Antibody variants against a Leyella stercorea antitoxin protein

The target was a ribbon-helix-helix domain protein from Leyella stercorea, annotated as the antitoxin component of a toxin-antitoxin system. Its site was a helical surface mixing hydrophobic, polar and charged side chains, and the binder was an antibody Fv.

Target sequence, possibly a single domain: MKSLEINELRAKIKSLAERNRLATTDEERAAVAAEMNTLYKENEQAFTEALEALIKTTADAVQELHGRNRIK

Starting antibody: VH: QVQLQESGPGLVKPSETLSLTCTVSGFSVSEYTYHWVRQAPGKGLEWLGVIFGEDVPFYNTPFTSRLTISVDTSKNQFSLKLSSVTAADTAVYYCARSRNREDFHWGQGTLVTVSS VL: EIVLTQSPDFQSVTPKEKVTITCRASQSVSSYLHWYQQKPDQSPKLLIKHASTLESGIPSRFSGSGSGTDFTLTINSLEAEDAATYYCQQLNRVNWTFGQGTKLEIK

Here is the predicted structure of the unmutated complex.
Amino acid sequence: MKSLEINELRAKIKSLAERNRLATTDEERAAVAAEMNTLYKENEQAFTEALEALIKTTADAVQELHGRNRIK
Amino acid sequence: QVQLQESGPGLVKPSETLSLTCTVSGFSVSEYTYHWVRQAPGKGLEWLGVIFGEDVPFYNTPFTSRLTISVDTSKNQFSLKLSSVTAADTAVYYCARSRNREDFHWGQGTLVTVSS
Amino acid sequence: EIVLTQSPDFQSVTPKEKVTITCRASQSVSSYLHWYQQKPDQSPKLLIKHASTLESGIPSRFSGSGSGTDFTLTINSLEAEDAATYYCQQLNRVNWTFGQGTKLEIK
């Protein structure tokens, strides 16, 4: 596959992660892992950046919630 | 200071599934990125895979069909399953955590021998 | 995939000598390169992070330099306890590649 723009890549990673979370068989998990690896190989440099951005957004949201709770 | 501790059987029969657990203490398992790395006797370090948070697995290419890494937030643990093992899977297995592009913080390692 | 190639694979060294170990990356890793020391039956121990930052508690005889593709770990006055295997690791790409290792032995 051709390299993707970072927003499209993030969306595909999120979709694969959801499939992995919902998987109930080893076959389903293996398919997700194979697709994730293909996505990485075709987007090697951007993949790490896209993944870090997804994780940072989640971590920032959790940290903001904890900070607001501390103020209470 | 030990914040990561591997546990699991030290002996696994060929063709079976190797299962290991890493117990995280001092931090929520949700705050970091979690890795498994192994080292066969006399060999170098081999990175197996990672899980980002709870949901985003990524496995080294040779292992994509055999490896599962998962997180159990209720137990503050993450785990490894490696299916269809052979003697080539005999190694010391390390769990590790990282955050962003920072260095790994390693567990103590546990030897798993694959033998009849 | 980024390949890290260390040199030398093995070196027999005399105490008090300066030792230089190199790590060459097949593609730029910027400064996202760490150095570890590993002794038999132990987990890897971080020495240098981000190419040149000495980890707390590591003796000052250890230093690191480089960026991009060429990196060096230096032990300025080797001590007997420094006999170990040394690994570089890159964290610029998600596969988090390790070098093949450099084993140092004392003569």

Every binding outcome here came from a prediction about the interface, and the structures were likewise computed rather than measured. Numbering is sequential along each chain, and residues without a heavy-chain or light-chain label belong to the target. Each candidate was built from and compared with the reference, meaning the best design so far.

The first candidate carried heavy-chain F58L in CDR-H2, where phenylalanine lay against target M36, Y40 and F47. Predicted binding was essentially unchanged, and the start remained the reference. Leucine kept M36 and Y40 and exchanged F47 for N37, suggesting that an aliphatic side chain could stand in for the ring.

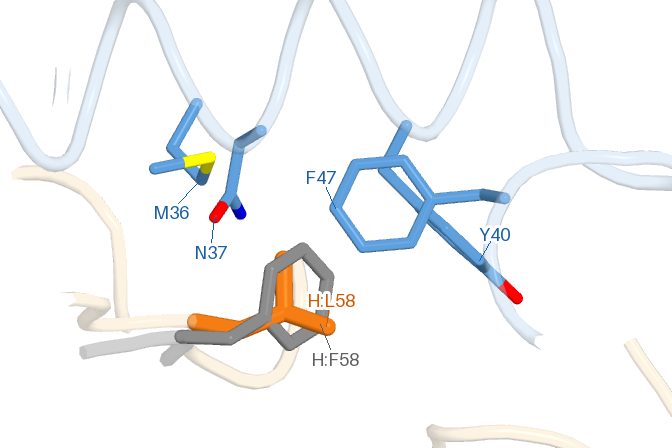
Heavy-chain F58L, with the old side chain in gray, the new one in orange, and target M36, N37, Y40 and F47 in blue. The close-ups each come from a single predicted structure, whose polar contacts are dashed; the text follows the consensus of the predictions, so the two can differ.

Heavy-chain F58R replaced the same ring with a charged side chain. This was predicted to diminish binding. Arginine touched Y40 and hydrogen-bonded to N37 but lost M36 and F47, so a polar contact probably could not repay the loss of hydrophobic packing.

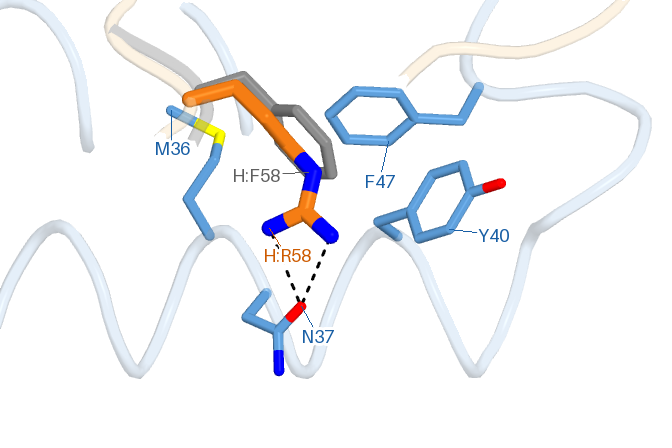
Heavy-chain F58R beside target M36, N37, Y40 and F47.

Heavy-chain R101N changed a CDR-H3 arginine that formed a salt bridge with target E52. The candidate underperformed in silico. Asparagine hydrogen-bonded to E52, but the antibody shifted and light-chain R93 lost contact with Q45. A short, neutral amide was apparently a poor substitute for the charge pair.

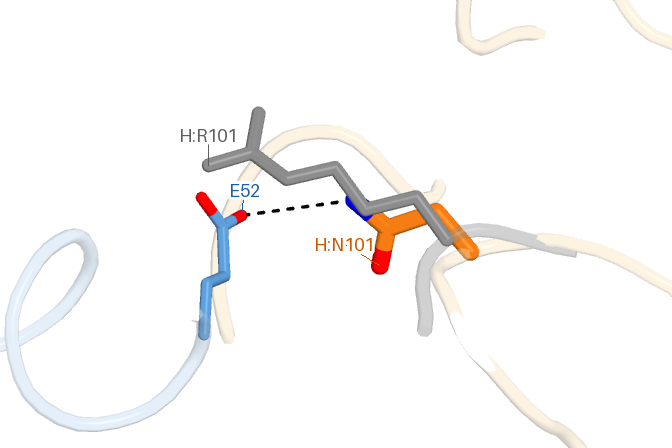
Heavy-chain R101N near target E52, with the old binder laid onto the new pose.

Light-chain V94M altered a CDR-L3 valine that nestled against target Y40, F47 and T48, with a backbone hydrogen bond to T48. The edit was predicted to be neutral and was not kept. Methionine still touched Y40 and F47, and the backbone bond now went to Y40, which may have offset the loss of T48.

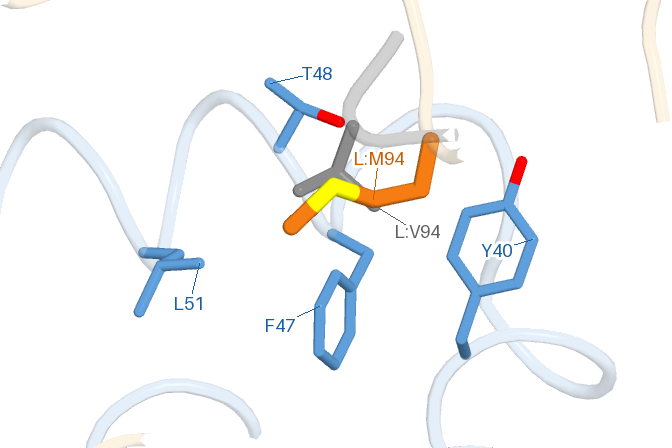
Light-chain V94M with target Y40, F47, T48 and L51.

Heavy-chain F58T/light-chain V94G shrank both residues that met target Y40 and F47. Predicted binding was sharply reduced, and the antibody could not be placed reliably enough to read new contacts. Stripping hydrophobic bulk from this shared patch was a likely cause, although neither edit was tested alone.

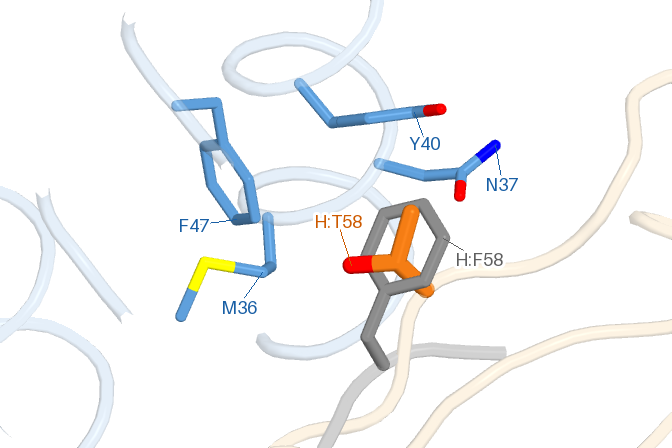
Heavy-chain F58T with target M36, N37, Y40 and F47.

Heavy-chain T33G removed a CDR-H1 side chain that had no consistent contact with the target. It was predicted to boost binding, and this candidate became the reference. Glycine made no lasting contact either, but heavy-chain D55 gained A17 and heavy-chain R101 gained T48. The effect was presumably indirect, perhaps through the way neighboring loops settled.

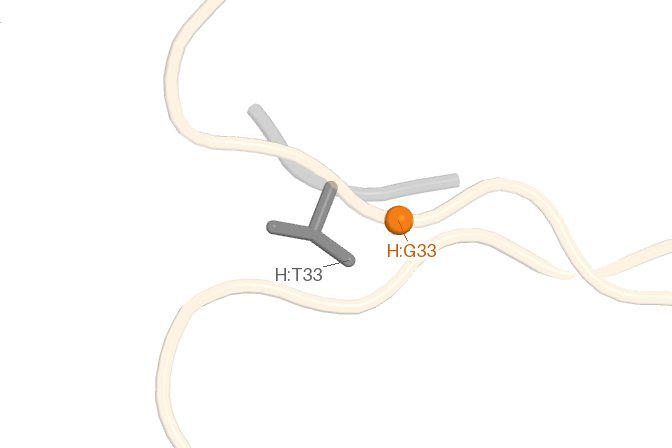
Heavy-chain T33G, with no target residue close enough to draw.

Light-chain E55Q neutralized a CDR-L2 glutamate that did not engage the target. Predicted binding stayed about the same, so the reference stood. Glutamine also lay outside the interface, which probably explained the indifference, although light-chain N95 picked up a hydrogen bond to Y40.

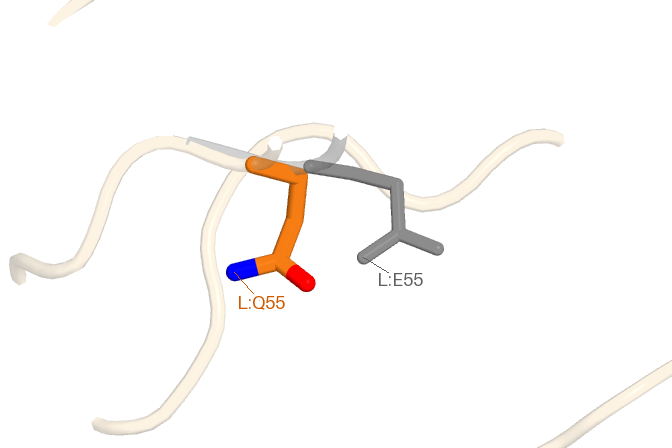
Light-chain E55Q, with no target residue within drawing distance.

Heavy-chain Y59F took the hydroxyl from a CDR-H2 tyrosine that touched target A33 and made a backbone hydrogen bond to N37. The change was predicted to be neutral and was left behind. Phenylalanine preserved both interactions, neither of which seemed to need the hydroxyl.

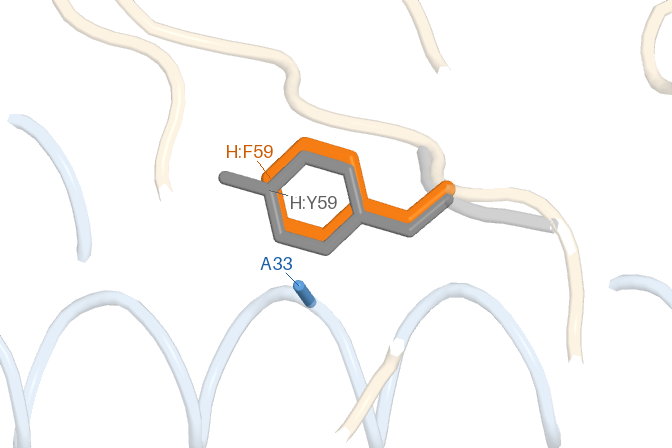
Heavy-chain Y59F next to target A33.

Light-chain N92D put a negative charge on a CDR-L3 residue that only grazed target T48. It was predicted to destabilize the complex. Aspartate grazed T48 too, but despite new contacts elsewhere, neighboring light-chain R93 lost its salt bridge to E44. The added acid may have disturbed that pairing on an already acidic stretch of the target.

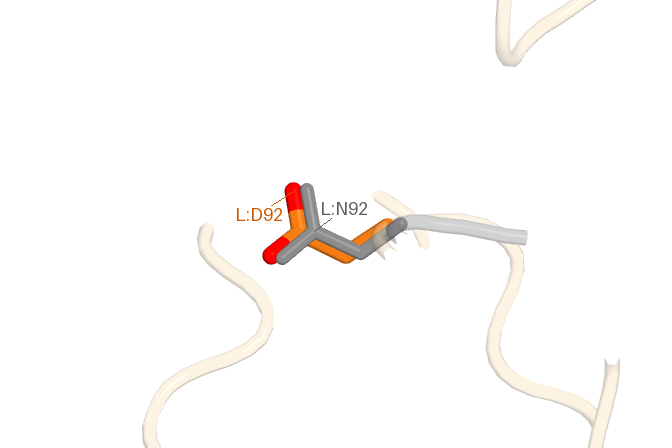
Light-chain N92D, with no target residue near enough to show.

Heavy-chain R101G/light-chain R93F replaced the arginines paired with target E52 and E44, respectively; the former also touched T48. This combination was predicted to be strongly deleterious, and no trustworthy arrangement of the complex emerged. Losing both salt bridges was a plausible reason, though the share of each edit was unknown.

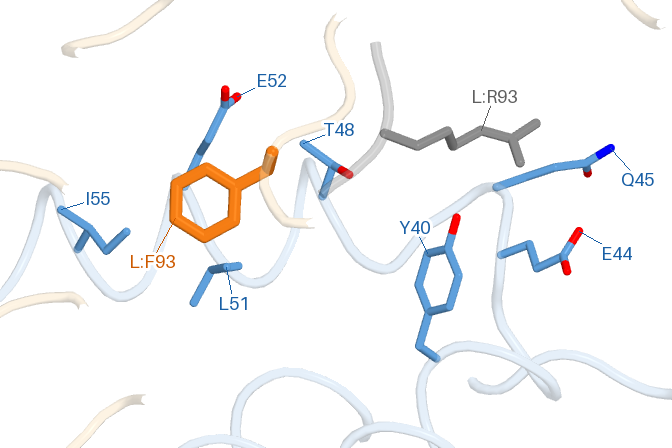
Light-chain R93F, laid onto the earlier design's pose, among target residues including Y40, E44, Q45, T48 and E52.

Heavy-chain S30N/light-chain N95W changed a CDR-H1 serine that skimmed target A59 and V62 and a CDR-L3 asparagine that rested on Y40. Predicted binding was reduced. The new asparagine met A59 and the tryptophan met N37 and Y40, while heavy-chain R101 lost T48. The bulky indole might have disturbed the fit, but the contacts gave no clear explanation.

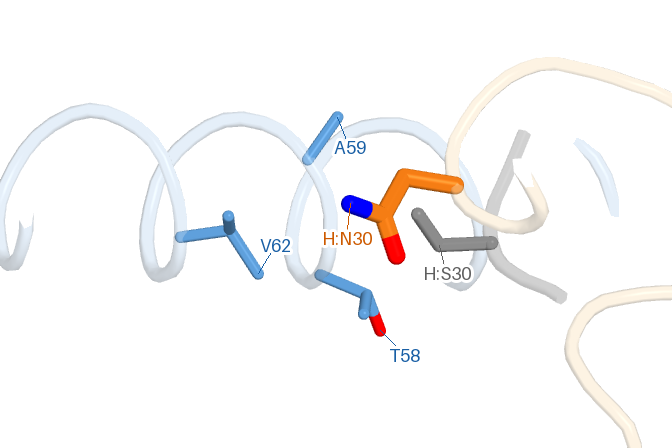
Heavy-chain S30N near target T58, A59 and V62.

Heavy-chain F58Y/light-chain N92D added a hydroxyl to the ring then touching target M36, N37 and Y40, and an acid beside T48. The pair underperformed the reference in silico. Tyrosine kept the ring's contacts and aspartate made a backbone hydrogen bond to T48, but light-chain R93 again lost E44. Since the light-chain edit had done similar harm alone, the tyrosine could not be blamed.

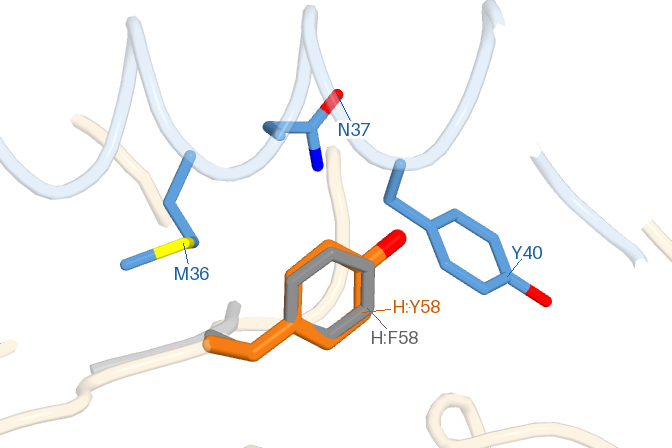
Heavy-chain F58Y against target M36, N37 and Y40.

Heavy-chain S30L/light-chain W96F changed the serine skimming target A59 and V62, along with a CDR-L3 tryptophan that made no persistent target contact. Predicted binding improved, and both edits joined the reference. Leucine settled against V62, while phenylalanine stayed off the target. Nearby, light-chain R93 gained a hydrogen bond to Q45 and light-chain V94 reached L51. Hydrophobic contact at V62, an adjustment of CDR-L3, or both could have been responsible.

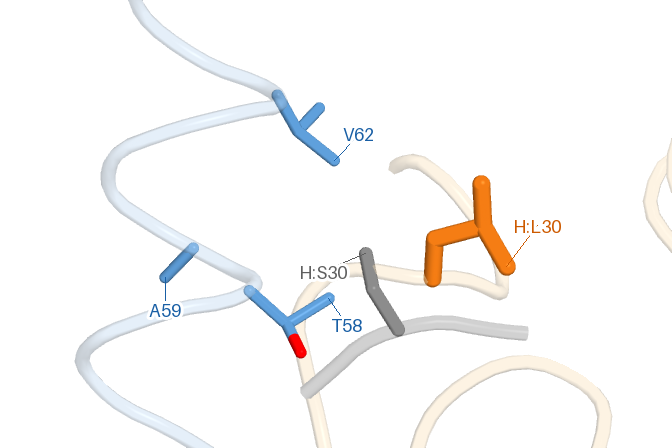
Heavy-chain S30L near target T58, A59 and V62.

Heavy-chain D55V replaced the CDR-H2 aspartate that formed a salt bridge with target R21. The edit was predicted to diminish binding. Valine only brushed I13, A17 and L51, which apparently did not compensate for the missing charge pair.

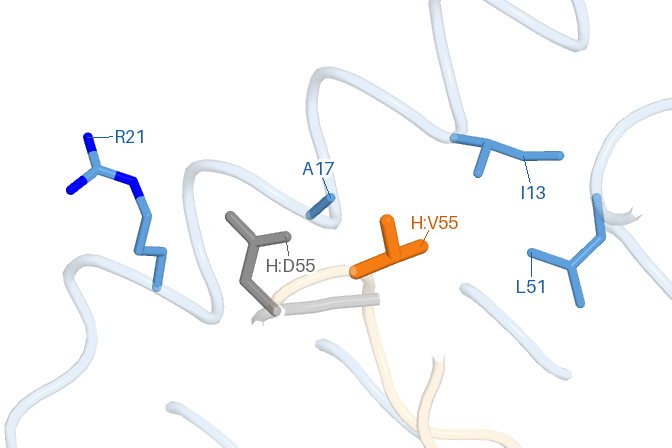
Heavy-chain D55V with target I13, A17, R21 and L51.

Heavy-chain F52V shortened a CDR-H2 residue lying against target L51 and I55. This candidate outperformed the reference in silico and replaced it. Valine touched L54 and I55, heavy-chain R99 reached I55, and heavy-chain R101 hydrogen-bonded to Q45, although heavy-chain P57 lost N20. The smaller side chain may have let CDR-H3 approach while still suiting the hydrophobic surface.

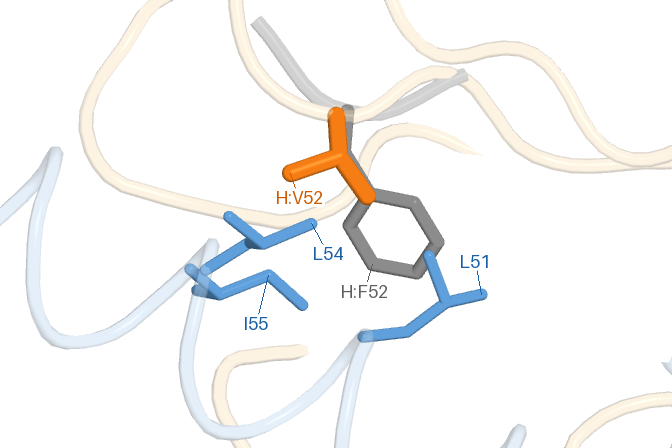
Heavy-chain F52V beside target L51, L54 and I55.

The best design overall combined heavy-chain S30L/T33G/F52V with light-chain W96F. Its predicted binding was greatly improved over the start, and its interface was modelled with confidence.

Final antibody: VH: QVQLQESGPGLVKPSETLSLTCTVSGFSVLEYGYHWVRQAPGKGLEWLGVIVGEDVPFYNTPFTSRLTISVDTSKNQFSLKLSSVTAADTAVYYCARSRNREDFHWGQGTLVTVSS VL: EIVLTQSPDFQSVTPKEKVTITCRASQSVSSYLHWYQQKPDQSPKLLIKHASTLESGIPSRFSGSGSGTDFTLTINSLEAEDAATYYCQQLNRVNFTFGQGTKLEIK

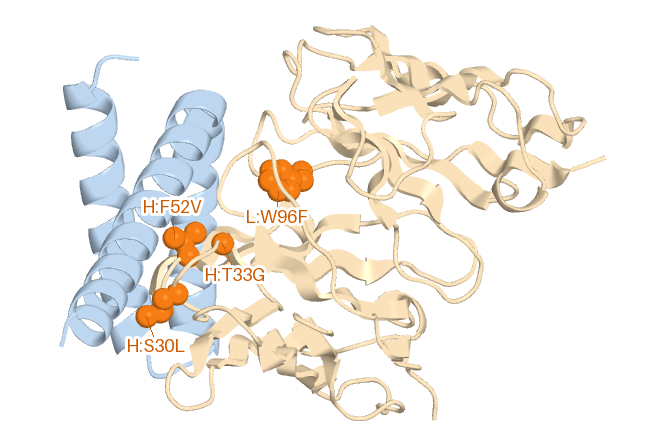
The whole final complex, with the target in pale blue, the binder in pale orange and side chains that differ from the start as orange spheres.

For this target, the predictions favored hydrophobic packing supported by complementary charges. Heavy-chain F58 and light-chain V94 covered the patch around Y40 and F47, and tolerated leucine and methionine, respectively. Charge pairing called for an acid at heavy-chain 55 facing R21, and arginines at heavy-chain 101 and light-chain 93 facing E52 and E44. Heavy-chain 59 made its backbone bond to N37 with either tyrosine or phenylalanine.

The predictions also favored a compact hydrophobic residue at heavy-chain 52, glycine at heavy-chain 33 and, as a pair, leucine at heavy-chain 30 with phenylalanine at light-chain 96. They argued against removing the salt bridges, placing arginine at heavy-chain 58 or an acid at light-chain 92, combining heavy-chain S30N with light-chain N95W, and shrinking heavy-chain 58 and light-chain 94 together.